# Tuning an antibody against a Dielma fastidiosa protein

The target is a DUF1653 domain-containing protein from Dielma fastidiosa, possibly just one domain of it. Every structure here, and every gain, loss or neutral effect, is a computational estimate rather than a measurement.

Target sequence: MKMMKIKQGDYVNGSKVEDIKEIDSEPHYLVAYFDWGAKKPQSRWLPEHLVTSYVSAEDFEKVKMVVKE

The starting antibody Fv: VH: QVQLVQSGAEVRKPGASVKVSCKASGDTFSDLVISWVRQAPGQGLEWMGSILIFLGTTAYAQKFQGRVTITADESTSTAYMELSSLRSEDTAIYYCARSTMTIPRFDSWGKGTLVTVSS VL: DIQMTQSPSTLSASIGDRVTITCRASEGIKKALAWYQQKPGKAPKLLIYKASTLQSGAPSRFSGSGSGTDFTLTISSLQPDDFATYYCQQLYKPPFTFGGGTKLEIK

A model of the two together, with the target as the first chain:
Amino acid sequence: MKMMKIKQGDYVNGSKVEDIKEIDSEPHYLVAYFDWGAKKPQSRWLPEHLVTSYVSAEDFEKVKMVVKE
Amino acid sequence: QVQLVQSGAEVRKPGASVKVSCKASGDTFSDLVISWVRQAPGQGLEWMGSILIFLGTTAYAQKFQGRVTITADESTSTAYMELSSLRSEDTAIYYCARSTMTIPRFDSWGKGTLVTVSS
Amino acid sequence: DIQMTQSPSTLSASIGDRVTITCRASEGIKKALAWYQQKPGKAPKLLIYKASTLQSGAPSRFSGSGSGTDFTLTISSLQPDDFATYYCQQLYKPPFTFGGGTKLEIK
């Protein structure tokens, strides 16, 4: 994970990265998710130290084709 | 301020499972990261895993991978830690602790739950 | 995994002494380090976060310093309430590992 450069469109913690910024020399990822309490989609900033999984946009498209609904 | 209330002491036989609860109050639960830290008698602190509440995603220490499951219920503001295939070495006090996503620190801790594994 | 090596494991000191405890990370963690105090039978209590920021309510005689791999906790003038075990923890990336602890005892 630390050797990969996460970019917009990639997925972290299962959520799509919409934007990237740095705070205190730490990358933060704007992630899209569904807020069950508010019953609507939302976006939130996720700091890199809380990233637990990563899938590139390219690799996500490969998995999506294989899994087929 | 945030208070973390843990379930009571547990006694188990080897091979069983245990599930400890941690109810959070005082903050918006979805803003939290809940972590589980254990301490065997006379030993140091050992991080077991954490759950990021708003995404439900987890991280586990490798030595517990496959035996520990951390979950959360947003409707009750409660996190859970379940440890399976218990051994006598799992006898410890199990703490929950919390942080927010913005500042990396465990700034509130539960009182701990003693889990005793004896044959 | 980032290992946190804490030294000394035990330290004897007298009231009024200046005490220094060290913590070394096996790789750079910037300033993502916290210090905790624990007394027997009690949960750990946060003293310092971000290597040097004093937690609200912690005594001002506690200070922290360091960045990268080498960190220190200092107690400027030891008080009776300070005899406890101290732990460092890295919060740079999972797993969020602790140091082995330093037990501070009365001389």

Heavy-chain residues carry the prefix H:, light-chain residues L:, and target residues no prefix. Numbering runs sequentially along each chain.

The heavy chain covers a patch of the target's strands. H:Phe54 lies against Val31, Tyr33 and Arg44, while H:Asp31 forms a salt bridge with Arg44. H:Leu55 and H:Thr57 meet Asn13 in a loop. On a short helix, Leu50 touches H:Val33 and H:Met101, and His49 touches H:Pro104 and L:Phe96. Nearby, L:Lys30 hydrogen-bonds to the Ser25 backbone and L:Lys50 pairs with Asp24.

Each design is made from, and compared with, the baseline: the best design so far.

## 1. L:Lys93Ser

L:Lys93, in CDR-L3, only grazes Lys2 and His49. Shortening it to serine is predicted to be tolerated, and the baseline stays. Serine makes no lasting contact, which suggests the lysine contributes little.

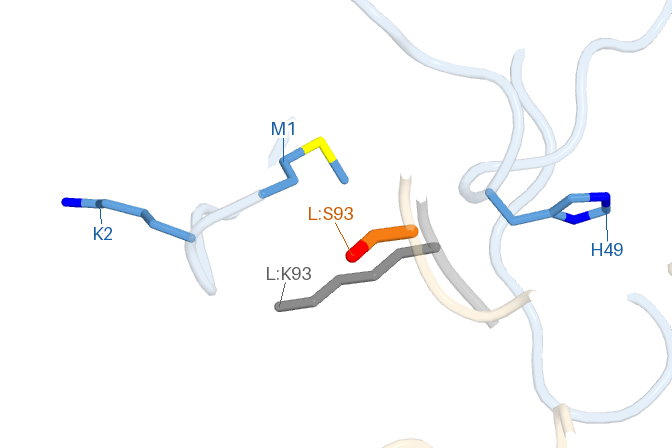
L:Lys93Ser near Met1, Lys2 and His49, with the old side chain gray, the new one orange and target residues blue. The close-ups each come from a single predicted structure, whose polar contacts are dashed; only those that persist from model to model count as bonds in the text.

## 2. L:Pro94Leu

Next door, L:Pro94 brushes His49. With leucine here, the design ranks about the same and is not adopted. Leucine skims His49, Leu50, Val51 and Thr52, and L:Phe96 gains contact with Leu50, but these additions apparently count for little.

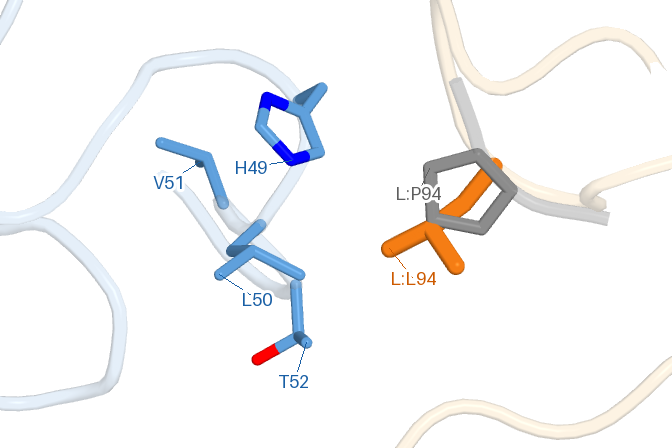
L:Pro94Leu beside His49, Leu50, Val51 and Thr52.

## 3. H:Thr57Pro, L:Tyr92His and L:Phe96Tyr

H:Thr57 in CDR-H2 rests against Asn13 and hydrogen-bonds to it. In CDR-L3, L:Tyr92 grazes His49 and L:Phe96 presses against it.

The combination ranks far lower, and the model cannot place the antibody with confidence. Proline lacks threonine's hydrogen-bond donors, a plausible cost, though any of the three mutations could be responsible.

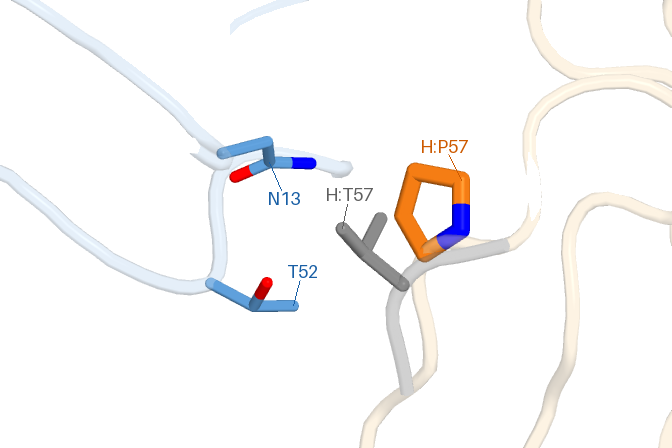
H:Thr57Pro near Asn13 and Thr52, with the variant laid onto the baseline's pose.

## 4. H:Ser30Asp

H:Ser30, in CDR-H1, makes a backbone hydrogen bond to Arg44. Aspartate is predicted to be highly damaging, leaving no reliable pose. It could in principle keep a backbone bond, so that contact does not explain the result. Perhaps extra negative charge is unwelcome beside H:Asp31 and near the target's Asp35.

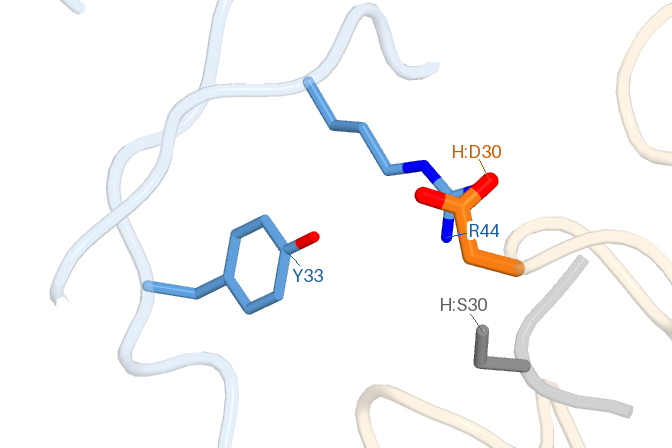
H:Ser30Asp near Tyr33 and Arg44, with the variant laid onto the baseline's pose.

## 5. H:Leu55Ile

H:Leu55, in CDR-H2, lies against Asn13 and Tyr33. By the model, the isoleucine version is far less likely to bind, and its placement is uncertain. Isoleucine branches closer to the backbone and may fit poorly among these particular neighbors, but the contacts do not account for so large a drop.

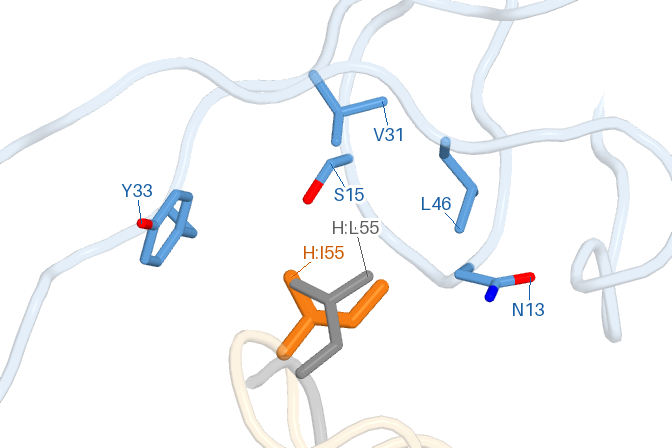
H:Leu55Ile with Asn13, Ser15, Val31, Tyr33 and Leu46.

## 6. L:Tyr92Arg

L:Tyr92 has only a glancing contact with His49. Replacing it with arginine is predicted to be advantageous, and this design becomes the baseline. L:Arg92 forms a salt bridge with Glu48 on the helix. Its long, positive side chain probably helps by engaging an acid that tyrosine leaves unused.

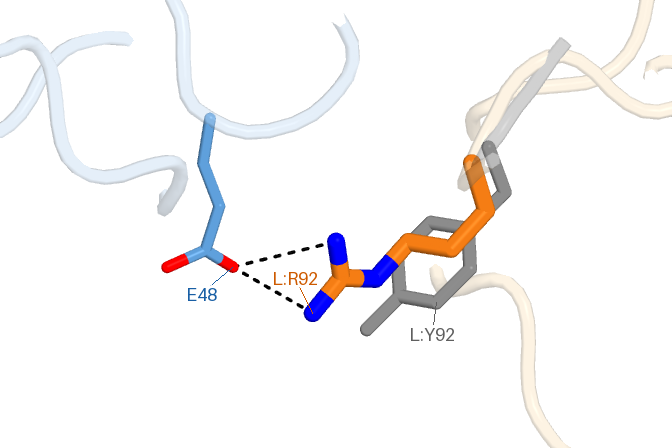
L:Tyr92Arg beside Glu48.

## 7. H:Val33Ile, H:Leu55Phe, H:Thr57Phe and H:Met101Arg

H:Val33 touches Leu50, H:Leu55 meets Asn13 and Tyr33, and H:Thr57 hydrogen-bonds to Asn13. H:Met101, in CDR-H3, spans Arg44 and Leu50.

This design ranks far lower, with no dependable pose. All four side chains grow, the threonine hydroxyl disappears, and a positive charge arrives near Arg44. Crowding and repulsion are both plausible, but their effects cannot be separated.

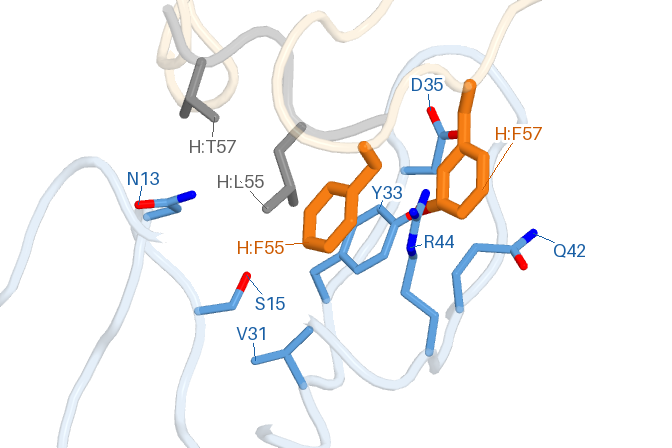
H:Leu55Phe and H:Thr57Phe with target residues including Asn13, Val31, Tyr33 and Arg44.

## 8. H:Val33Ile, H:Phe54Ile and L:Arg92Ser

H:Val33 sits against Leu50, H:Phe54 covers Val31, Tyr33 and Arg44, and L:Arg92 pairs with Glu48.

Together the mutations are predicted to be severely damaging, and the model settles on no clear arrangement. Giving up both an aromatic ring and a salt bridge may be too much. H:Val33Ile also appears in design 7, but is never tested alone.

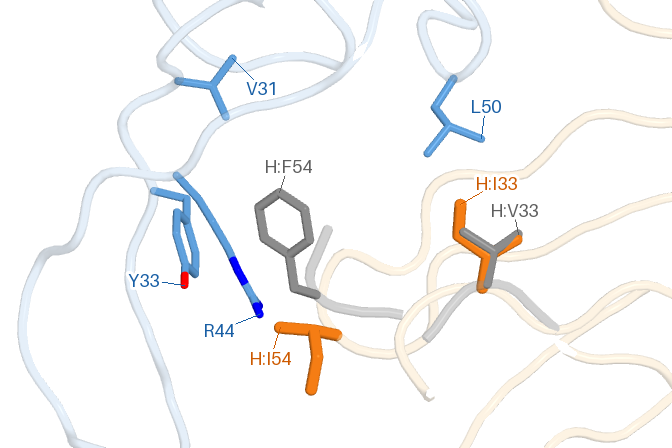
H:Phe54Ile and H:Val33Ile near Val31, Tyr33, Arg44 and Leu50, with the variant laid onto the baseline's pose.

## 9. H:Leu52Phe, H:Ala59Leu and H:Pro104Tyr

In CDR-H2, H:Leu52 lightly touches Asn13, Leu46 and Leu50, and H:Ala59 grazes Thr52. H:Pro104 in CDR-H3 rests against His49.

The result is far less likely to bind, by the model, which finds no convincing pose. Each replacement is bulkier, so crowding is a reasonable guess, and losing proline could also reshape CDR-H3.

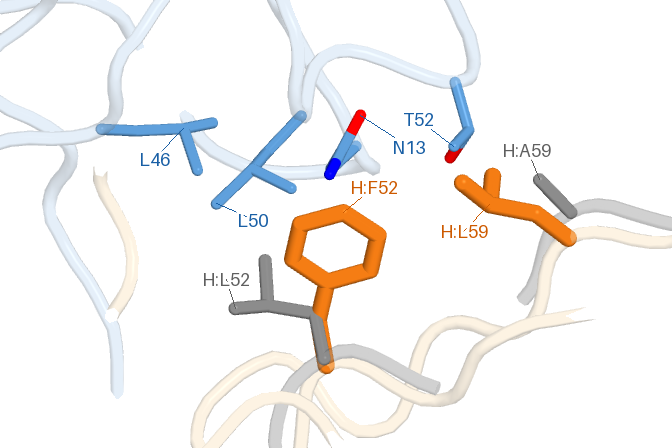
H:Leu52Phe and H:Ala59Leu near Asn13, Leu46, Leu50 and Thr52, with the variant laid onto the baseline's pose.

## 10. L:Pro94Gly

L:Pro94, with its faint His49 contact, now becomes glycine. The ranking is essentially unchanged, as is the baseline. Glycine has no persistent contact with the target. Since proline, leucine and glycine fare alike, neither size nor rigidity seems important here.

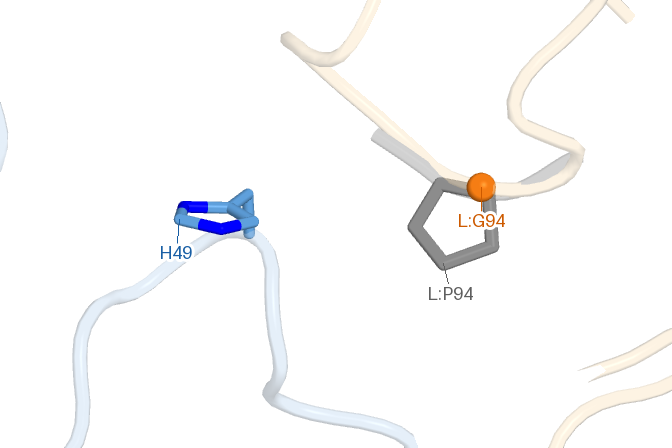
L:Pro94Gly near His49.

## 11. H:Phe54Ala

The H:Phe54 ring lies across Val31, Tyr33 and Arg44. Cutting it back to alanine ranks lower, so the ring stays.

Alanine still touches Tyr33 and Arg44 but misses Val31. H:Met101 picks up Leu46, while H:Ser30 loses its bond to Arg44 and H:Leu55 loses contact with Asn13. The ring seems both to cover the strands and to steady its neighbors.

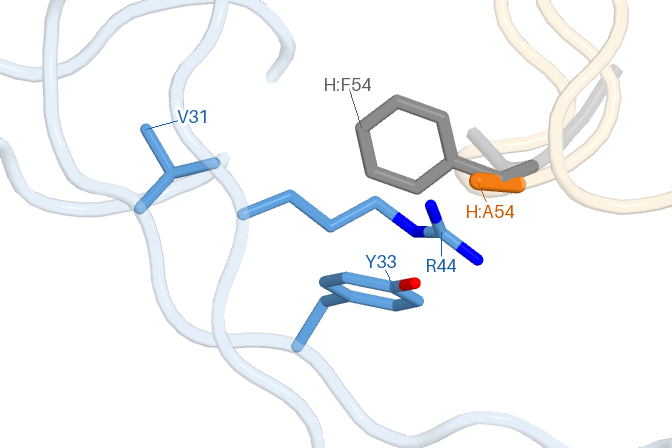
H:Phe54Ala against Val31, Tyr33 and Arg44.

## 12. L:Ala32Met

L:Ala32, in CDR-L1, makes no consistent contact with the target. By the model, methionine makes the design more likely to bind, and it joins the baseline. L:Met32 reaches His49. Its flexible, nonpolar side chain probably fills a gap that alanine is too short to cross.

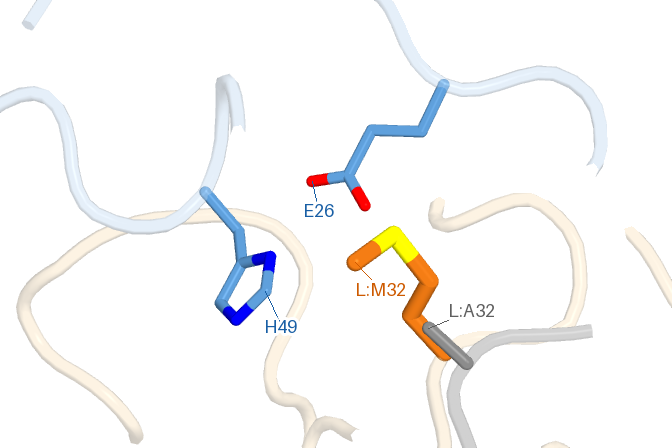
L:Ala32Met beside Glu26 and His49.

## 13. L:Leu91Ile

L:Leu91, in CDR-L3, just skims His49. Isoleucine is predicted to be tolerated, with no clear gain, so leucine remains. The new side chain touches His49 just as lightly, and L:Met32 adds a contact with Glu26. Branching seems to matter little in so loose a fit.

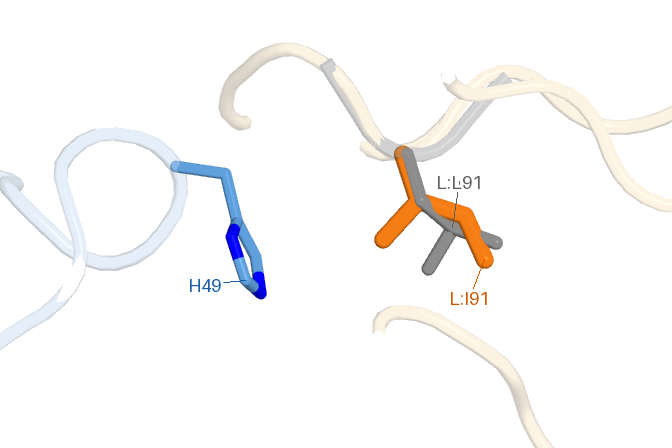
L:Leu91Ile near His49.

## 14. H:Ser30His, H:Leu52Ile and H:Met101Val

H:Ser30 bonds to Arg44 through the backbone, H:Leu52 grazes Asn13, Leu46 and Leu50, and H:Met101 lies against Arg44 and Leu50. The trio ranks higher and is carried forward.

H:His30 hydrogen-bonds to Tyr33 and nestles against both it and Asp35. H:Ile52 now sits firmly on Leu50, and H:Val101 contacts Pro47 and Leu50. Elsewhere, H:Phe54 and H:Leu55 gain Leu46, and L:Met32 gains Glu26. A snugger hydrophobic center and the new polar contact may both help, though no mutation can be credited individually.

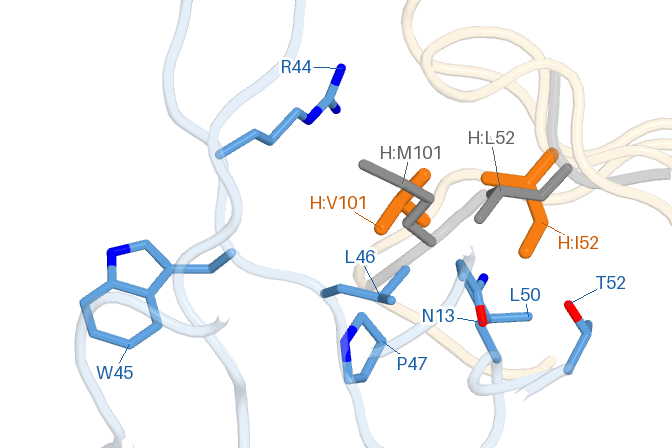
H:Met101Val and H:Leu52Ile with target residues including Arg44, Leu46, Pro47 and Leu50.

## 15. H:Leu55Glu, H:Val101Ile and L:Phe96Glu

H:Leu55 contacts Asn13, Tyr33 and Leu46, H:Val101 meets Pro47 and Leu50, and L:Phe96 leans on His49. These mutations are predicted to be very damaging as a group.

H:Glu55 hydrogen-bonds to Asn13 but gives up Tyr33 and Leu46, and H:Thr57 loses its own bond to Asn13. L:Glu96 no longer engages the target, while H:Ile101 keeps valine's contacts and adds Arg44. The glutamates are the likelier culprits, since they put charge where nonpolar side chains fitted.

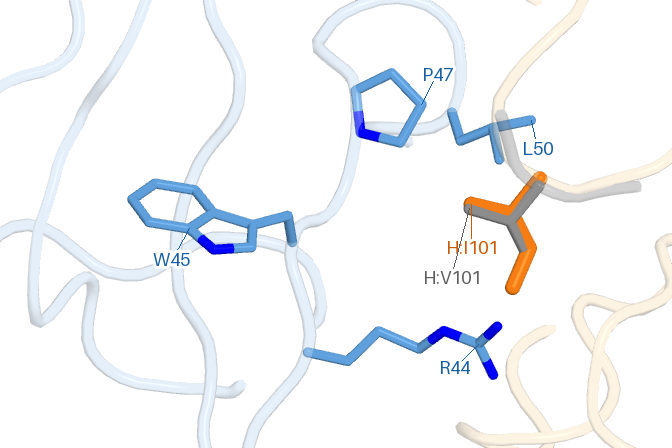
H:Val101Ile beside Arg44, Trp45, Pro47 and Leu50.

## 16. L:Lys93Arg

In the current baseline, L:Lys93 brushes only His49. Arginine ranks about level and is not adopted. It grazes Met1 and His49 without forming a salt bridge. As with serine earlier, the position appears too peripheral to matter much.

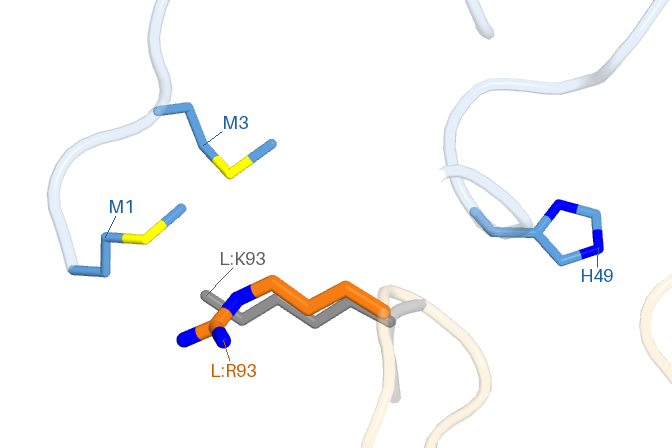
L:Lys93Arg near Met1, Met3 and His49.

## 17. H:Leu32Asp, H:Leu55Ile, H:Thr100Pro and L:Lys93Arg

Neither H:Leu32 in CDR-H1 nor H:Thr100 in CDR-H3 holds a contact with the target. H:Leu55 touches Asn13, Tyr33 and Leu46, and L:Lys93 skims His49. The combination is predicted to be advantageous and becomes the baseline.

H:Asp32 and H:Pro100 also stay clear of the target, H:Ile55 retains only Asn13, and L:Arg93 still grazes His49. These contacts do not explain the gain, which might come from altered loop shape. H:Leu55Ile alone ranks far lower in design 5, so its effect seems to depend on the surrounding sequence.

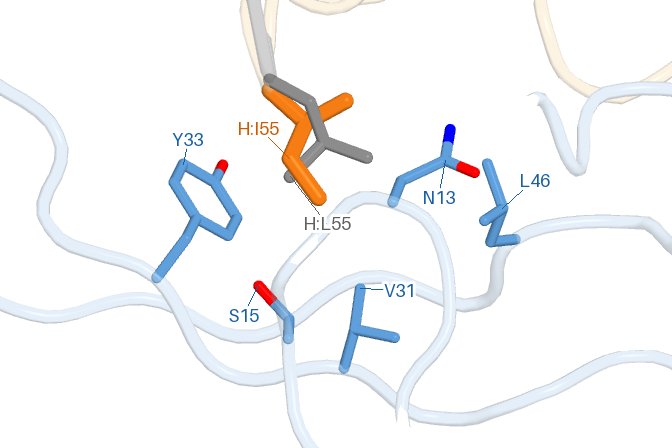
H:Leu55Ile with Asn13, Ser15, Val31, Tyr33 and Leu46.

## The resulting antibody

Design 17 is the best overall, ranking far higher than the start with a confidently predicted interface. It combines the mutations of designs 6, 12, 14 and 17.

Its sequence: VH: QVQLVQSGAEVRKPGASVKVSCKASGDTFHDDVISWVRQAPGQGLEWMGSIIIFIGTTAYAQKFQGRVTITADESTSTAYMELSSLRSEDTAIYYCARSPVTIPRFDSWGKGTLVTVSS VL: DIQMTQSPSTLSASIGDRVTITCRASEGIKKMLAWYQQKPGKAPKLLIYKASTLQSGAPSRFSGSGSGTDFTLTISSLQPDDFATYYCQQLRRPPFTFGGGTKLEIK

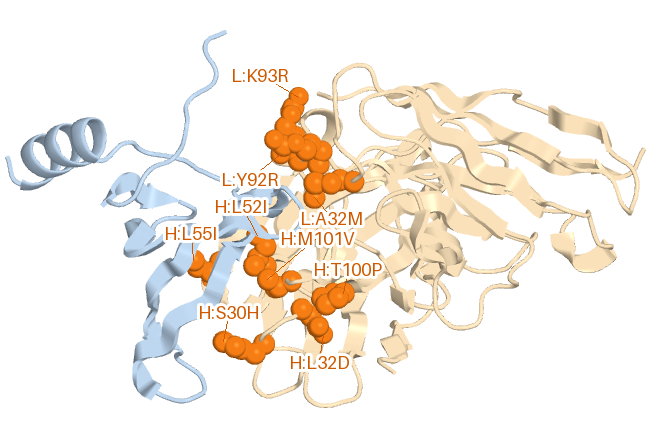
The whole final complex, with the target pale blue, the antibody pale orange and side chains that differ from the start as orange spheres.

## What this target wants

On the strands, the predictions favor an aromatic ring at H:54 over Val31, Tyr33, Arg44 and Leu46. The best design flanks it with H:His30 bonding to Tyr33, H:Asp31 pairing with Arg44 and H:Thr57 bonding to Asn13. Compact, nonpolar side chains at H:33, H:52 and H:101 surround Leu50, although these are never tested singly.

At the helix, the best-supported choices are arginine at L:92 for Glu48 and methionine at L:32 for His49, which H:Pro104 and L:Phe96 also touch. L:Lys30 and L:Lys50 hold the Asp24–Ser25 loop. Positions L:91, L:93 and L:94 accept the substitutions tried but gain little from them alone.

The predictions argue against shrinking H:Phe54 or placing aspartate at H:30. With less certainty, they also disfavor acids at H:55 and L:96, removing the H:57 hydroxyl, and enlarging several heavy-chain contact residues at once. Even a conservative swap at H:55 needs checking in context, and the framework residue H:Glu74 remains an untested concern, close to the like-charged Asp35.